Side-chain variation in a minibinder directed at a Tsi6 domain-containing protein

The target is a Tsi6 domain-containing protein, with the sequence: MSERLKLLESGKKRCDELLSKYPGSVALQSVAKQIEYLIELEQGIHSDRSRLKDITIGVLTAREIEQLDDDAAEIFYQIASASKVM

The starting minibinder has the sequence: SPPLSPAEVERAVKKYGSQIKSVAERIKKGELTPKEQEEKLRSLRTEIAGLGSAEVVEQLLALLRELEKEASGDALEFVQRLIRQSEFFLEPQ

Modelled complex:
């Protein structure tokens, strides 16, 4: 398993944990979908790179997730940075 | 949330700007353990993001970029992590 895939899977787990606490959070729902897209791209399940420019994990984290869980926010920032070079 | 008034923006920038400078100086002097550095970083990130103010973040980012020019070692990492958060905060959606 690549280091990038390990990071993405960690983010997915943390996001799912946060969604259990905040099930109505549109920001967390969006981050979860975006991480799943990145996981599928990294695993080669698809090759559609055209949506990488639409990733908003970083801005959603900075504006809406920091106040919910600052440890999770660090993971999401790392994922946002990684997505810019995928 | 209603946007901060100009006076509230000025006060927040002064408050957090002073805290950022103080933490960076304490890191430079070796006064903070790695765990304490992480705790200070997290507290600042949470408080600044909680204001929800692009204007405060923009002004603090300018301060951070000046500090980055002079910082090294762990103080540089502290400053750069705050820069990263600020840049993401200001990205268009």
């Amino acid at each position: 398993m690549s280091e990038r895939l390990k990071l993405l899977e960690s983010g997915k787990k943390r996001c799912d944990e946060l969604l259990s606490k905040y099930p109505g959070s549109v920001a967390l729902q969006s981050v979860a979908k975006q991480i799943e897209y990145l996981i599928e791209l990294e695993q080669g399940i698809h090759s559609d790179r055209s949506r990488l420019k639409d990733i908003t994990i970083g801005v959603l984290t900075a504006r809406e997730i920091e106040q919910l869980d600052d440890d999770a926010a660090e993971i999401f920032y790392q994922i946002a940075s990684a997505s810019k070079v995928m | 949330s209603p946007p901060l008034s100009p006076a509230e923006v000025e006060r927040a920038v002064k408050k957090y700007g002073s805290q950022i400078k103080s933490v960076a100086e304490r890191i430079k002097k070796g006064e903070l353990t790695p765990k304490e550095q992480e705790e200070k970083l997290r507290s600042l990130r949470t408080e600044i993001a909680g204001l929800g103010s692009a204007e405060v973040v923009e002004q603090l980012l300018a301060l951070l970029r000046e500090l980055e020019k002079e910082a090294s070692g762990d103080a540089l990492e502290f400053v750069q992590r705050l820069i990263r958060q600020s840049e993401f905060f200001l990205e268009p959606q």

All structures and effects on binding described here come from computation rather than measurement.

1. The first round puts serine in place of Arg84 and aspartate in place of Phe88, both in binder helix 4. Arg84 forms a salt bridge with target Glu74 and rests on Tyr77, while Phe88 covers target Gly58, Tyr77 and Ala80. Applied to this binder, the mutations are predicted to be highly detrimental to binding, so the starting design remains the template. No reliable bound arrangement emerges, plausibly because aspartate brings a charge onto a largely nonpolar patch.

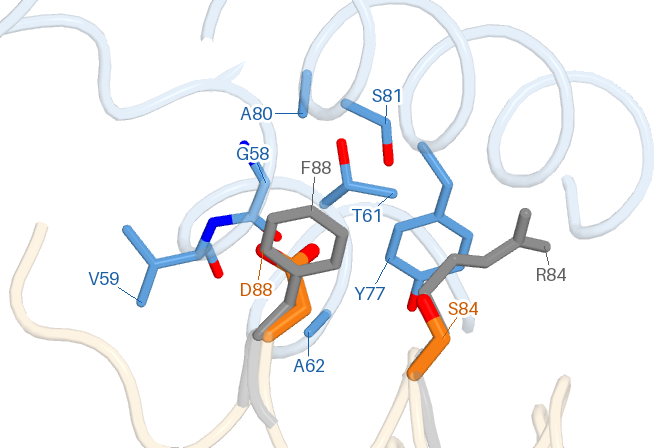
Aspartate in place of Phe88 and serine in place of Arg84 near target Gly58, Tyr77 and Ala80, with old side chains gray, new ones orange and target residues blue. Here and below, any dashes link polar atoms that lie close in one sampled model; some don't hold up in repeat predictions, and the text doesn't count them.

2. The binder's terminal loop receives alanine in place of Glu91, which pairs with target Lys84, and serine in place of Pro92, which has no steady contact. The mutations appear to impair predicted binding severely and are dropped. The complex cannot be modelled with confidence; a lost salt bridge and a more flexible loop could both contribute.

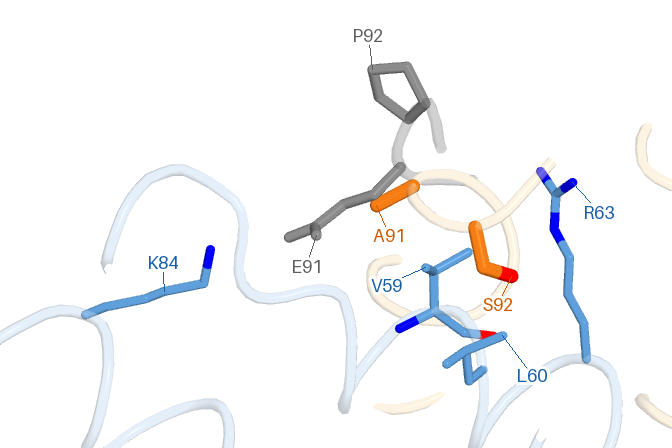
Alanine in place of Glu91 and serine in place of Pro92, with target Val59, Arg63 and Lys84.

3. Helix 4 takes histidine in place of Arg81, methionine in place of Gln85 and aspartate in place of Phe89. The original residues respectively pair with target Glu74, touch Tyr77, and lie against Arg63 with a backbone hydrogen bond. When these mutations enter the binder, predicted affinity falls steeply, and the template stands. The new contacts are uncertain, and with a salt bridge and an aromatic ring removed together, no single mutation can be blamed.

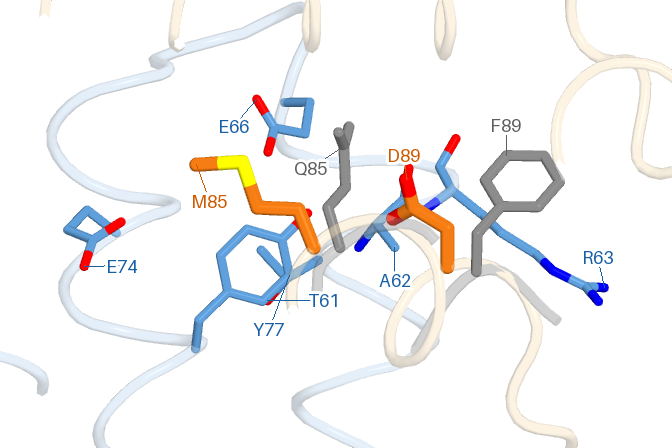
Aspartate in place of Phe89 and methionine in place of Gln85, with target Arg63 and Tyr77.

4. This round puts glutamine in place of Gly50, a helix 2 residue without steady target contact, and histidine in place of Gln85, which touches target Tyr77. The resulting binder is predicted to outbind the template, and both mutations are carried forward. Gln50 grazes target Gln67, and His85 settles against target Ala62. Replacing glycine may steady the helix, or the histidine ring may fit the surface better.

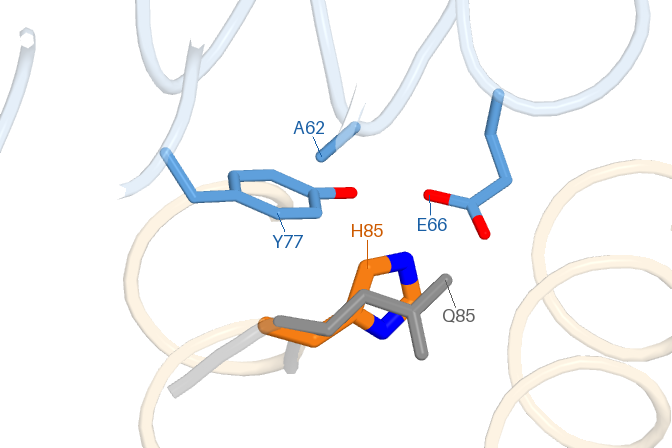
Histidine in place of Gln85, with target Ala62, Glu66 and Tyr77.

5. The binder takes leucine in place of Arg42, phenylalanine in place of His85 and aspartate in place of Phe88. Arg42, in helix 2, touches target Asp70 and pairs with Asp71; His85 meets target Ala62; Phe88 covers target Gly58, Tyr77, Ala80 and Lys84. The variant's modelled grip is far looser than before, and it is set aside. No dependable complex results, perhaps because an acidic patch loses its positive partner while a nonpolar patch receives a charge.

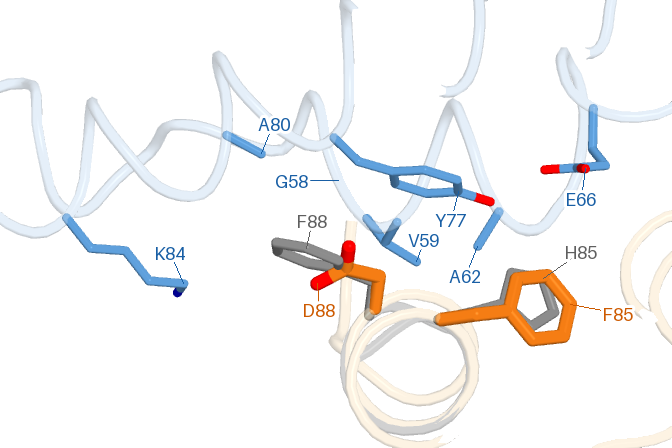
Aspartate in place of Phe88 and phenylalanine in place of His85, with target Gly58, Ala62 and Tyr77.

6. Tyrosine goes in place of Thr46, which brushes target Glu66 from helix 2, and threonine in place of Phe88, which covers the patch around target Gly58 and Ala80. Applied to the template, the pair is predicted to be very harmful to binding and is not kept. The binder's placement becomes uncertain. Threonine is probably too small to stand in for the ring, although Tyr46 may share the blame.

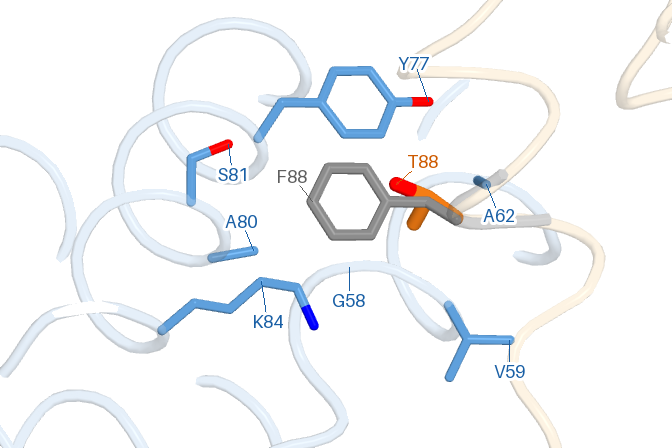
Threonine in place of Phe88, with target Gly58, Tyr77 and Ala80.

7. This round puts glutamate in place of Gln50, histidine in place of Phe88 and tyrosine in place of Phe89. On the target, the outgoing residues respectively graze Gln67, cover the Gly58 patch, and lie against Ala62 and Arg63. The mutations appear to impair predicted binding, leaving the template unchanged. Glu50 meets target Gln67, Tyr89 preserves its predecessor's contacts, and His85 gains a hydrogen bond to target Glu66. However, His88 loses target Ala80 and Lys84, and binder Arg84 loses its salt bridge. Poorer coverage by the smaller, more polar ring is a likely cause.

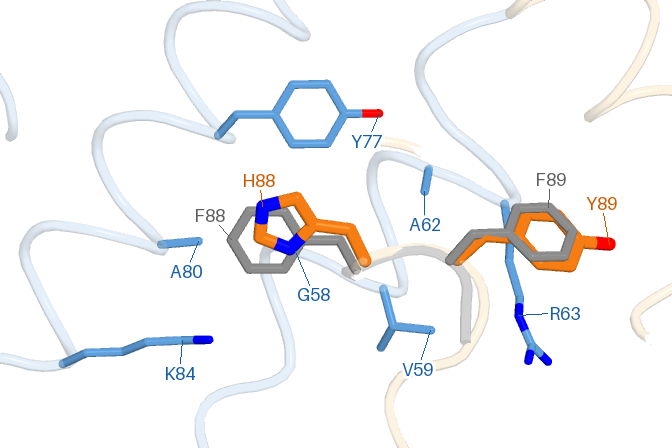
Histidine in place of Phe88 and tyrosine in place of Phe89, with target Gly58, Arg63 and Tyr77.

8. The binder receives leucine in place of Phe88, glutamate in place of Leu90 and serine in place of Glu91. Phe88 occupies the target's Gly58 patch, Leu90 skims target Arg63 from the end of helix 4, and Glu91 pairs with target Lys84. With these mutations, computed affinity falls sharply, and none is retained. No bound geometry can be trusted, but losing both a flat ring and the loop's salt bridge could explain the decline.

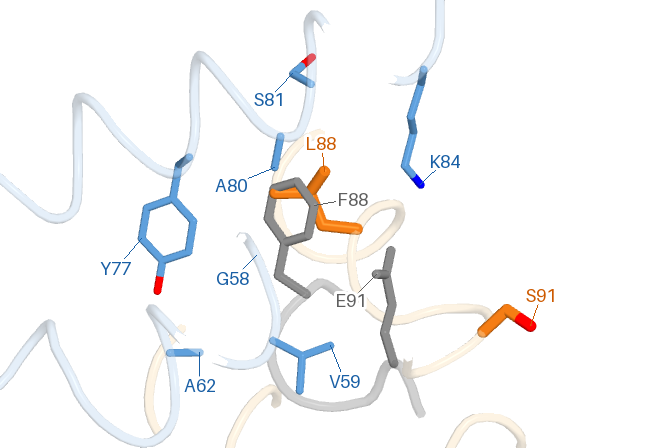
Leucine in place of Phe88 and serine in place of Glu91, with target Tyr77, Ala80 and Lys84.

9. Glycine goes in place of Arg81, tryptophan in place of Phe89 and methionine in place of Gln93, the binder's last residue. Their target partners are, respectively, Glu74, Ala62 with Arg63, and Val59. This binder is predicted to underperform the template by a wide margin and is discarded. Its interface is unresolved; glycine removes a salt bridge and may loosen helix 4, while tryptophan may be too bulky.

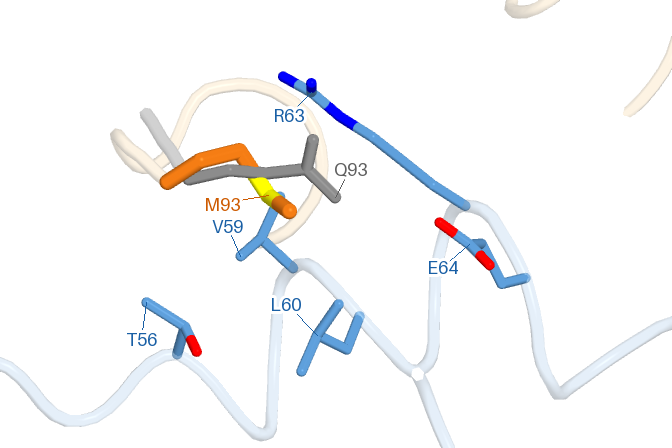
Methionine in place of Gln93, with target Val59, Arg63 and Glu64.

10. Helix 2 takes lysine in place of Arg42, which contacts target Asp70 and Asp71, and glutamate in place of Arg45, which forms salt bridges with target Glu66 and Glu74. The variant's predicted grip is much looser than before, so the template stays. No convincing complex is obtained. The charge reversal probably sets Glu45 against the target's carboxylates, though lysine may carry its own cost.

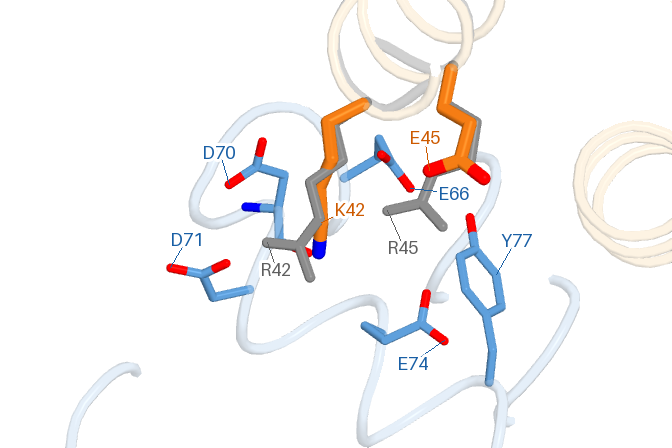
Glutamate in place of Arg45 and lysine in place of Arg42, with target Glu66, Asp71 and Glu74.

11. This round puts histidine in place of Arg42 and threonine in place of Arg84. The first arginine pairs with target Asp71 and touches Asp70; the second pairs with target Glu74 and touches Tyr77. Applied to this binder, the mutations are predicted to be highly beneficial for binding, and both join the template. His42 hydrogen-bonds to target Glu66 and rests on Asp70, while Thr84 makes no steady contact. These contacts do not explain the gain, although the second arginine may be dispensable because binder Arg45 and Arg81 also reach target Glu74.

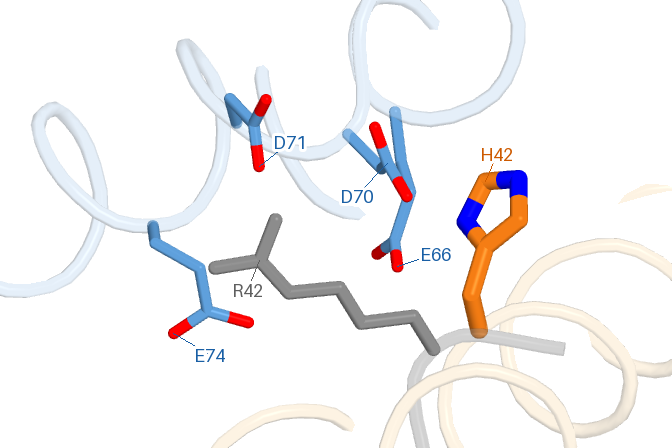
Histidine in place of Arg42, with target Glu66, Asp70 and Asp71.

12. Phenylalanine goes in place of Ala49, which just reaches target Ala62 from helix 2, and tyrosine in place of Phe88, on the target's Gly58 patch. The mutations appear to improve predicted binding and are carried forward. Phe49 now lies against target Ala62, while Tyr88 keeps the ring contacts and adds hydrogen bonds to target Ser81. His42 shifts its hydrogen bond to target Asp70, Thr46 bonds to target Glu66, and His85 leaves target Ala62. Either fuller packing or the new hydrogen bonds could account for the improvement.

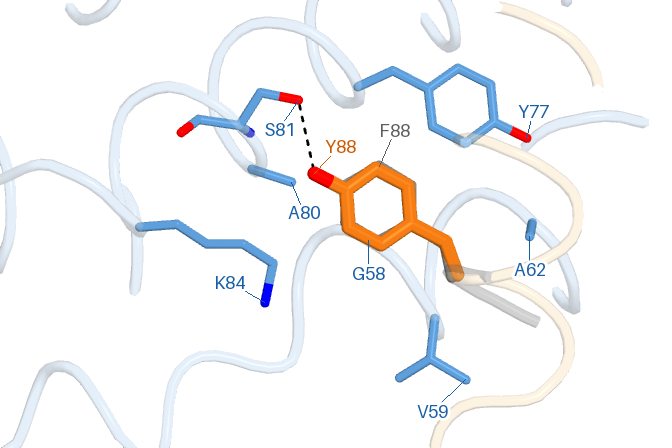
Tyrosine in place of Phe88, with target Gly58, Tyr77 and Ser81.

13. The binder takes lysine in place of Gln19, arginine in place of His42 and phenylalanine in place of Tyr88. Gln19, in helix 1, has no steady contact, whereas His42 and Tyr88 hydrogen-bond to target Asp70 and Ser81, respectively. When these mutations are introduced, predicted affinity rises, and the variant becomes the template. Arg42 forms salt bridges with target Asp70, Asp71 and Glu74, Phe88 gives up target Ser81 and Lys84, and Lys19 stays unengaged. Elsewhere, Phe49 reaches target Glu66 and Gln93 bonds to target Glu64, while Thr46 and Glu91 lose some contacts. The salt bridges may outweigh the losses, though no mutation is isolated and round 11 shows that arginine here is not essential.

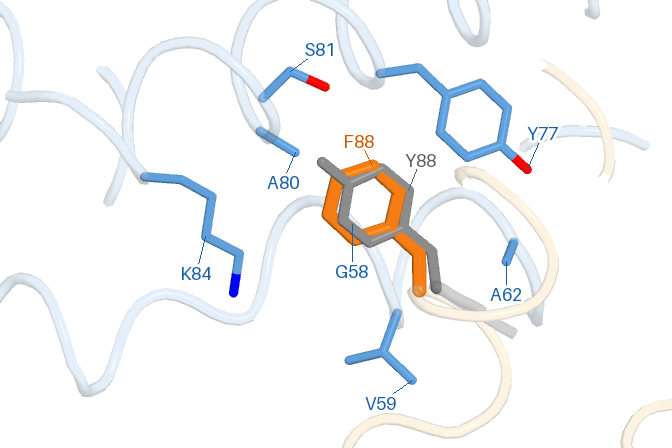
Phenylalanine in place of Tyr88, with target Tyr77, Ala80 and Ser81.

14. Lysine goes in place of Arg42, the partner of target Asp70, Asp71 and Glu74, and tyrosine in place of Pro92, which lightly touches target Thr56 and Val59. This binder is predicted to fall far short of the template and is not kept. Lys42 retains a salt bridge only to target Asp71, and Tyr92 finds no steady partner. Phe49 also loses target Glu66, and Gln93 its hydrogen bond. Lysine probably cannot span the carboxylates as arginine's broad guanidinium group does, and proline may help position the loop.

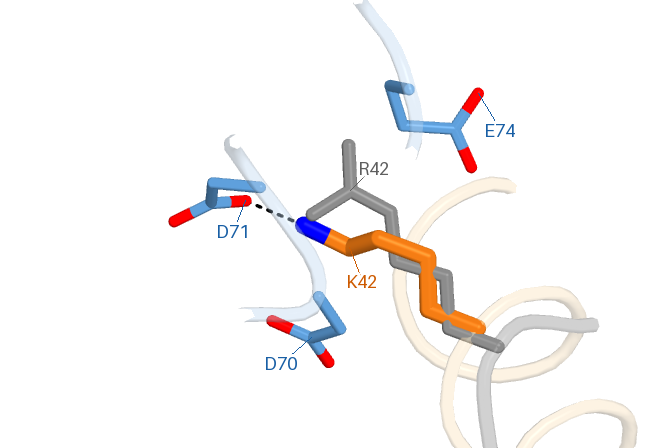
Lysine in place of Arg42, with target Asp70, Asp71 and Glu74.

15. This round puts alanine in place of Arg45, which bridges target Glu66 and Glu74 and touches Tyr77, and arginine in place of His85, which now also rests on target Tyr77. The variant's computed grip is looser than before, and the template is retained. Ala45 scarcely reaches target Glu66, but Arg85 takes over both salt bridges and touches the tyrosine. Despite added packing elsewhere, Arg42 loses target Glu74 and Gln93 loses target Glu64. Supplying the charge from helix 4 thus seems to compensate only in part.

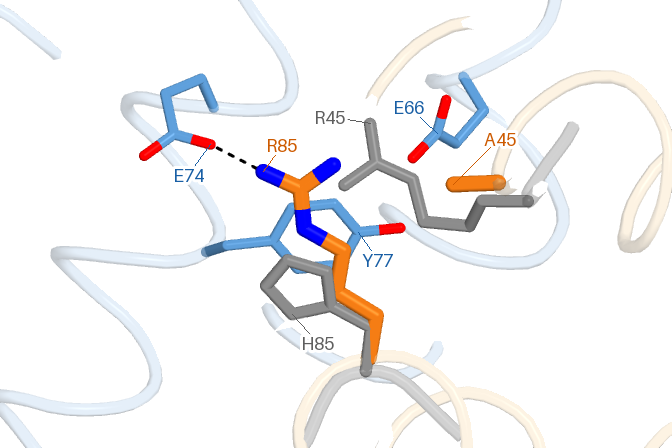
Arginine in place of His85 and alanine in place of Arg45, with target Glu66, Glu74 and Tyr77.

16. Helix 4 receives aspartate in place of Phe88 and glutamate in place of Phe89, whose rings together cover target Gly58, Ala62, Arg63, Tyr77 and Ala80. Applied to the template, the mutations are predicted to be strongly detrimental to binding and are rejected. The binder finds no well-defined position, probably because carboxylates are costly to bury and cannot reproduce aromatic packing.

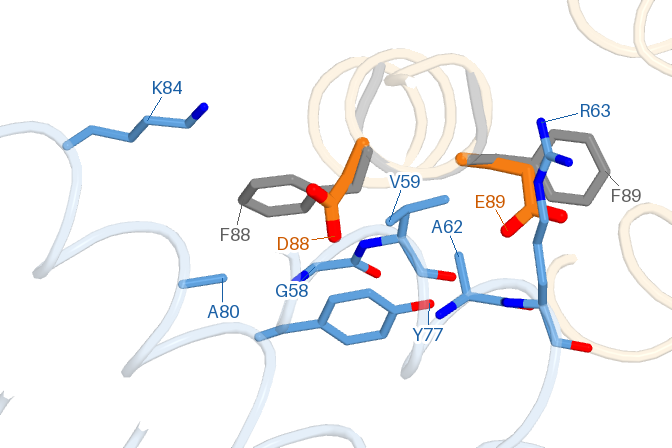
Aspartate in place of Phe88 and glutamate in place of Phe89, with target Gly58, Arg63 and Tyr77.

17. Lysine goes in place of Arg45, which pairs with target Glu66 and Glu74, and leucine in place of His85; both outgoing residues touch target Tyr77. The mutations appear to impair predicted binding greatly and are left behind. Both new side chains keep the same partners, but Thr46 loses its hydrogen bond to target Glu66 and Arg81 its salt bridge to target Glu74. The direct contacts do not explain so large a decline, which may reflect a disturbed polar network around them.

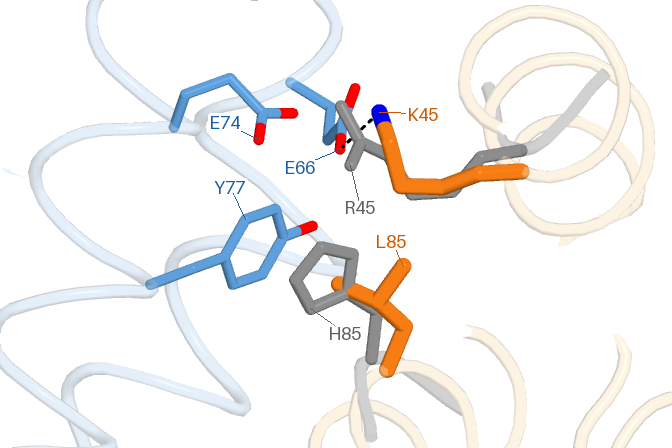
Lysine in place of Arg45 and leucine in place of His85, with target Glu66, Glu74 and Tyr77.

18. The binder takes leucine in place of Glu38, a helix 2 residue near the like charge of target Glu74, and leucine in place of Phe88, which covers target Gly58, Tyr77 and Ala80. With both in place, predicted affinity falls steeply, and the template stands. No reliable interface emerges. Any relief of repulsion seems outweighed by losing the aromatic ring, consistent with round 8, although neither round tests that mutation alone.

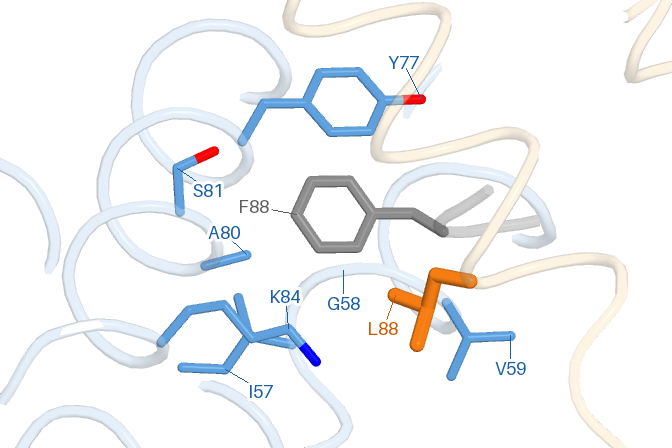
Leucine in place of Phe88, with target Gly58, Tyr77 and Ala80.

The highest-ranked design is the template from round 13, which is predicted to bind far better than the start. It differs from the start by Lys19, Phe49, Gln50, Thr84 and His85, and its sequence is: SPPLSPAEVERAVKKYGSKIKSVAERIKKGELTPKEQEEKLRSLRTEIFQLGSAEVVEQLLALLRELEKEASGDALEFVQRLITHSEFFLEPQ

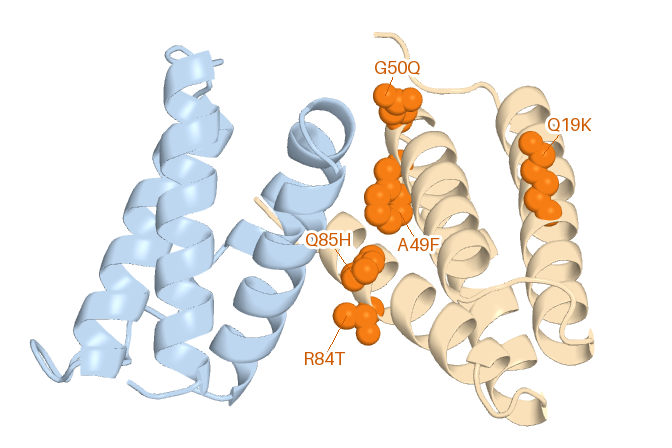
The whole final complex, with the target pale blue, the binder pale orange and side chains that differ from the start as orange spheres.

Against this target, the predictions favor positive charge beside aromatic packing. Binder Arg42, Arg45 and Arg81 engage the acidic surface formed by target Glu66, Asp70, Asp71 and Glu74, supported by a hydrogen bond from binder Thr46. Histidine can also serve at binder position 42, and position 84 needs no arginine. Binder position 88 is best filled by phenylalanine or tyrosine, lying over target Gly58, Tyr77 and Ala80. Binder Phe49, His85 and Phe89 add ring contacts with target Ala62, Arg63 and Tyr77, while binder Glu91 and Gln93 tie the terminal loop to target Lys84 and Glu64.

The predictions disfavor acidic residues at binder positions 45, 88 and 89, smaller or nonaromatic side chains at 88, lysine as a substitute for Arg42 or Arg45, and removal of Arg81, Glu91 or Pro92. Because every round combines mutations, each preference remains an inference, with the most consistent support at position 88.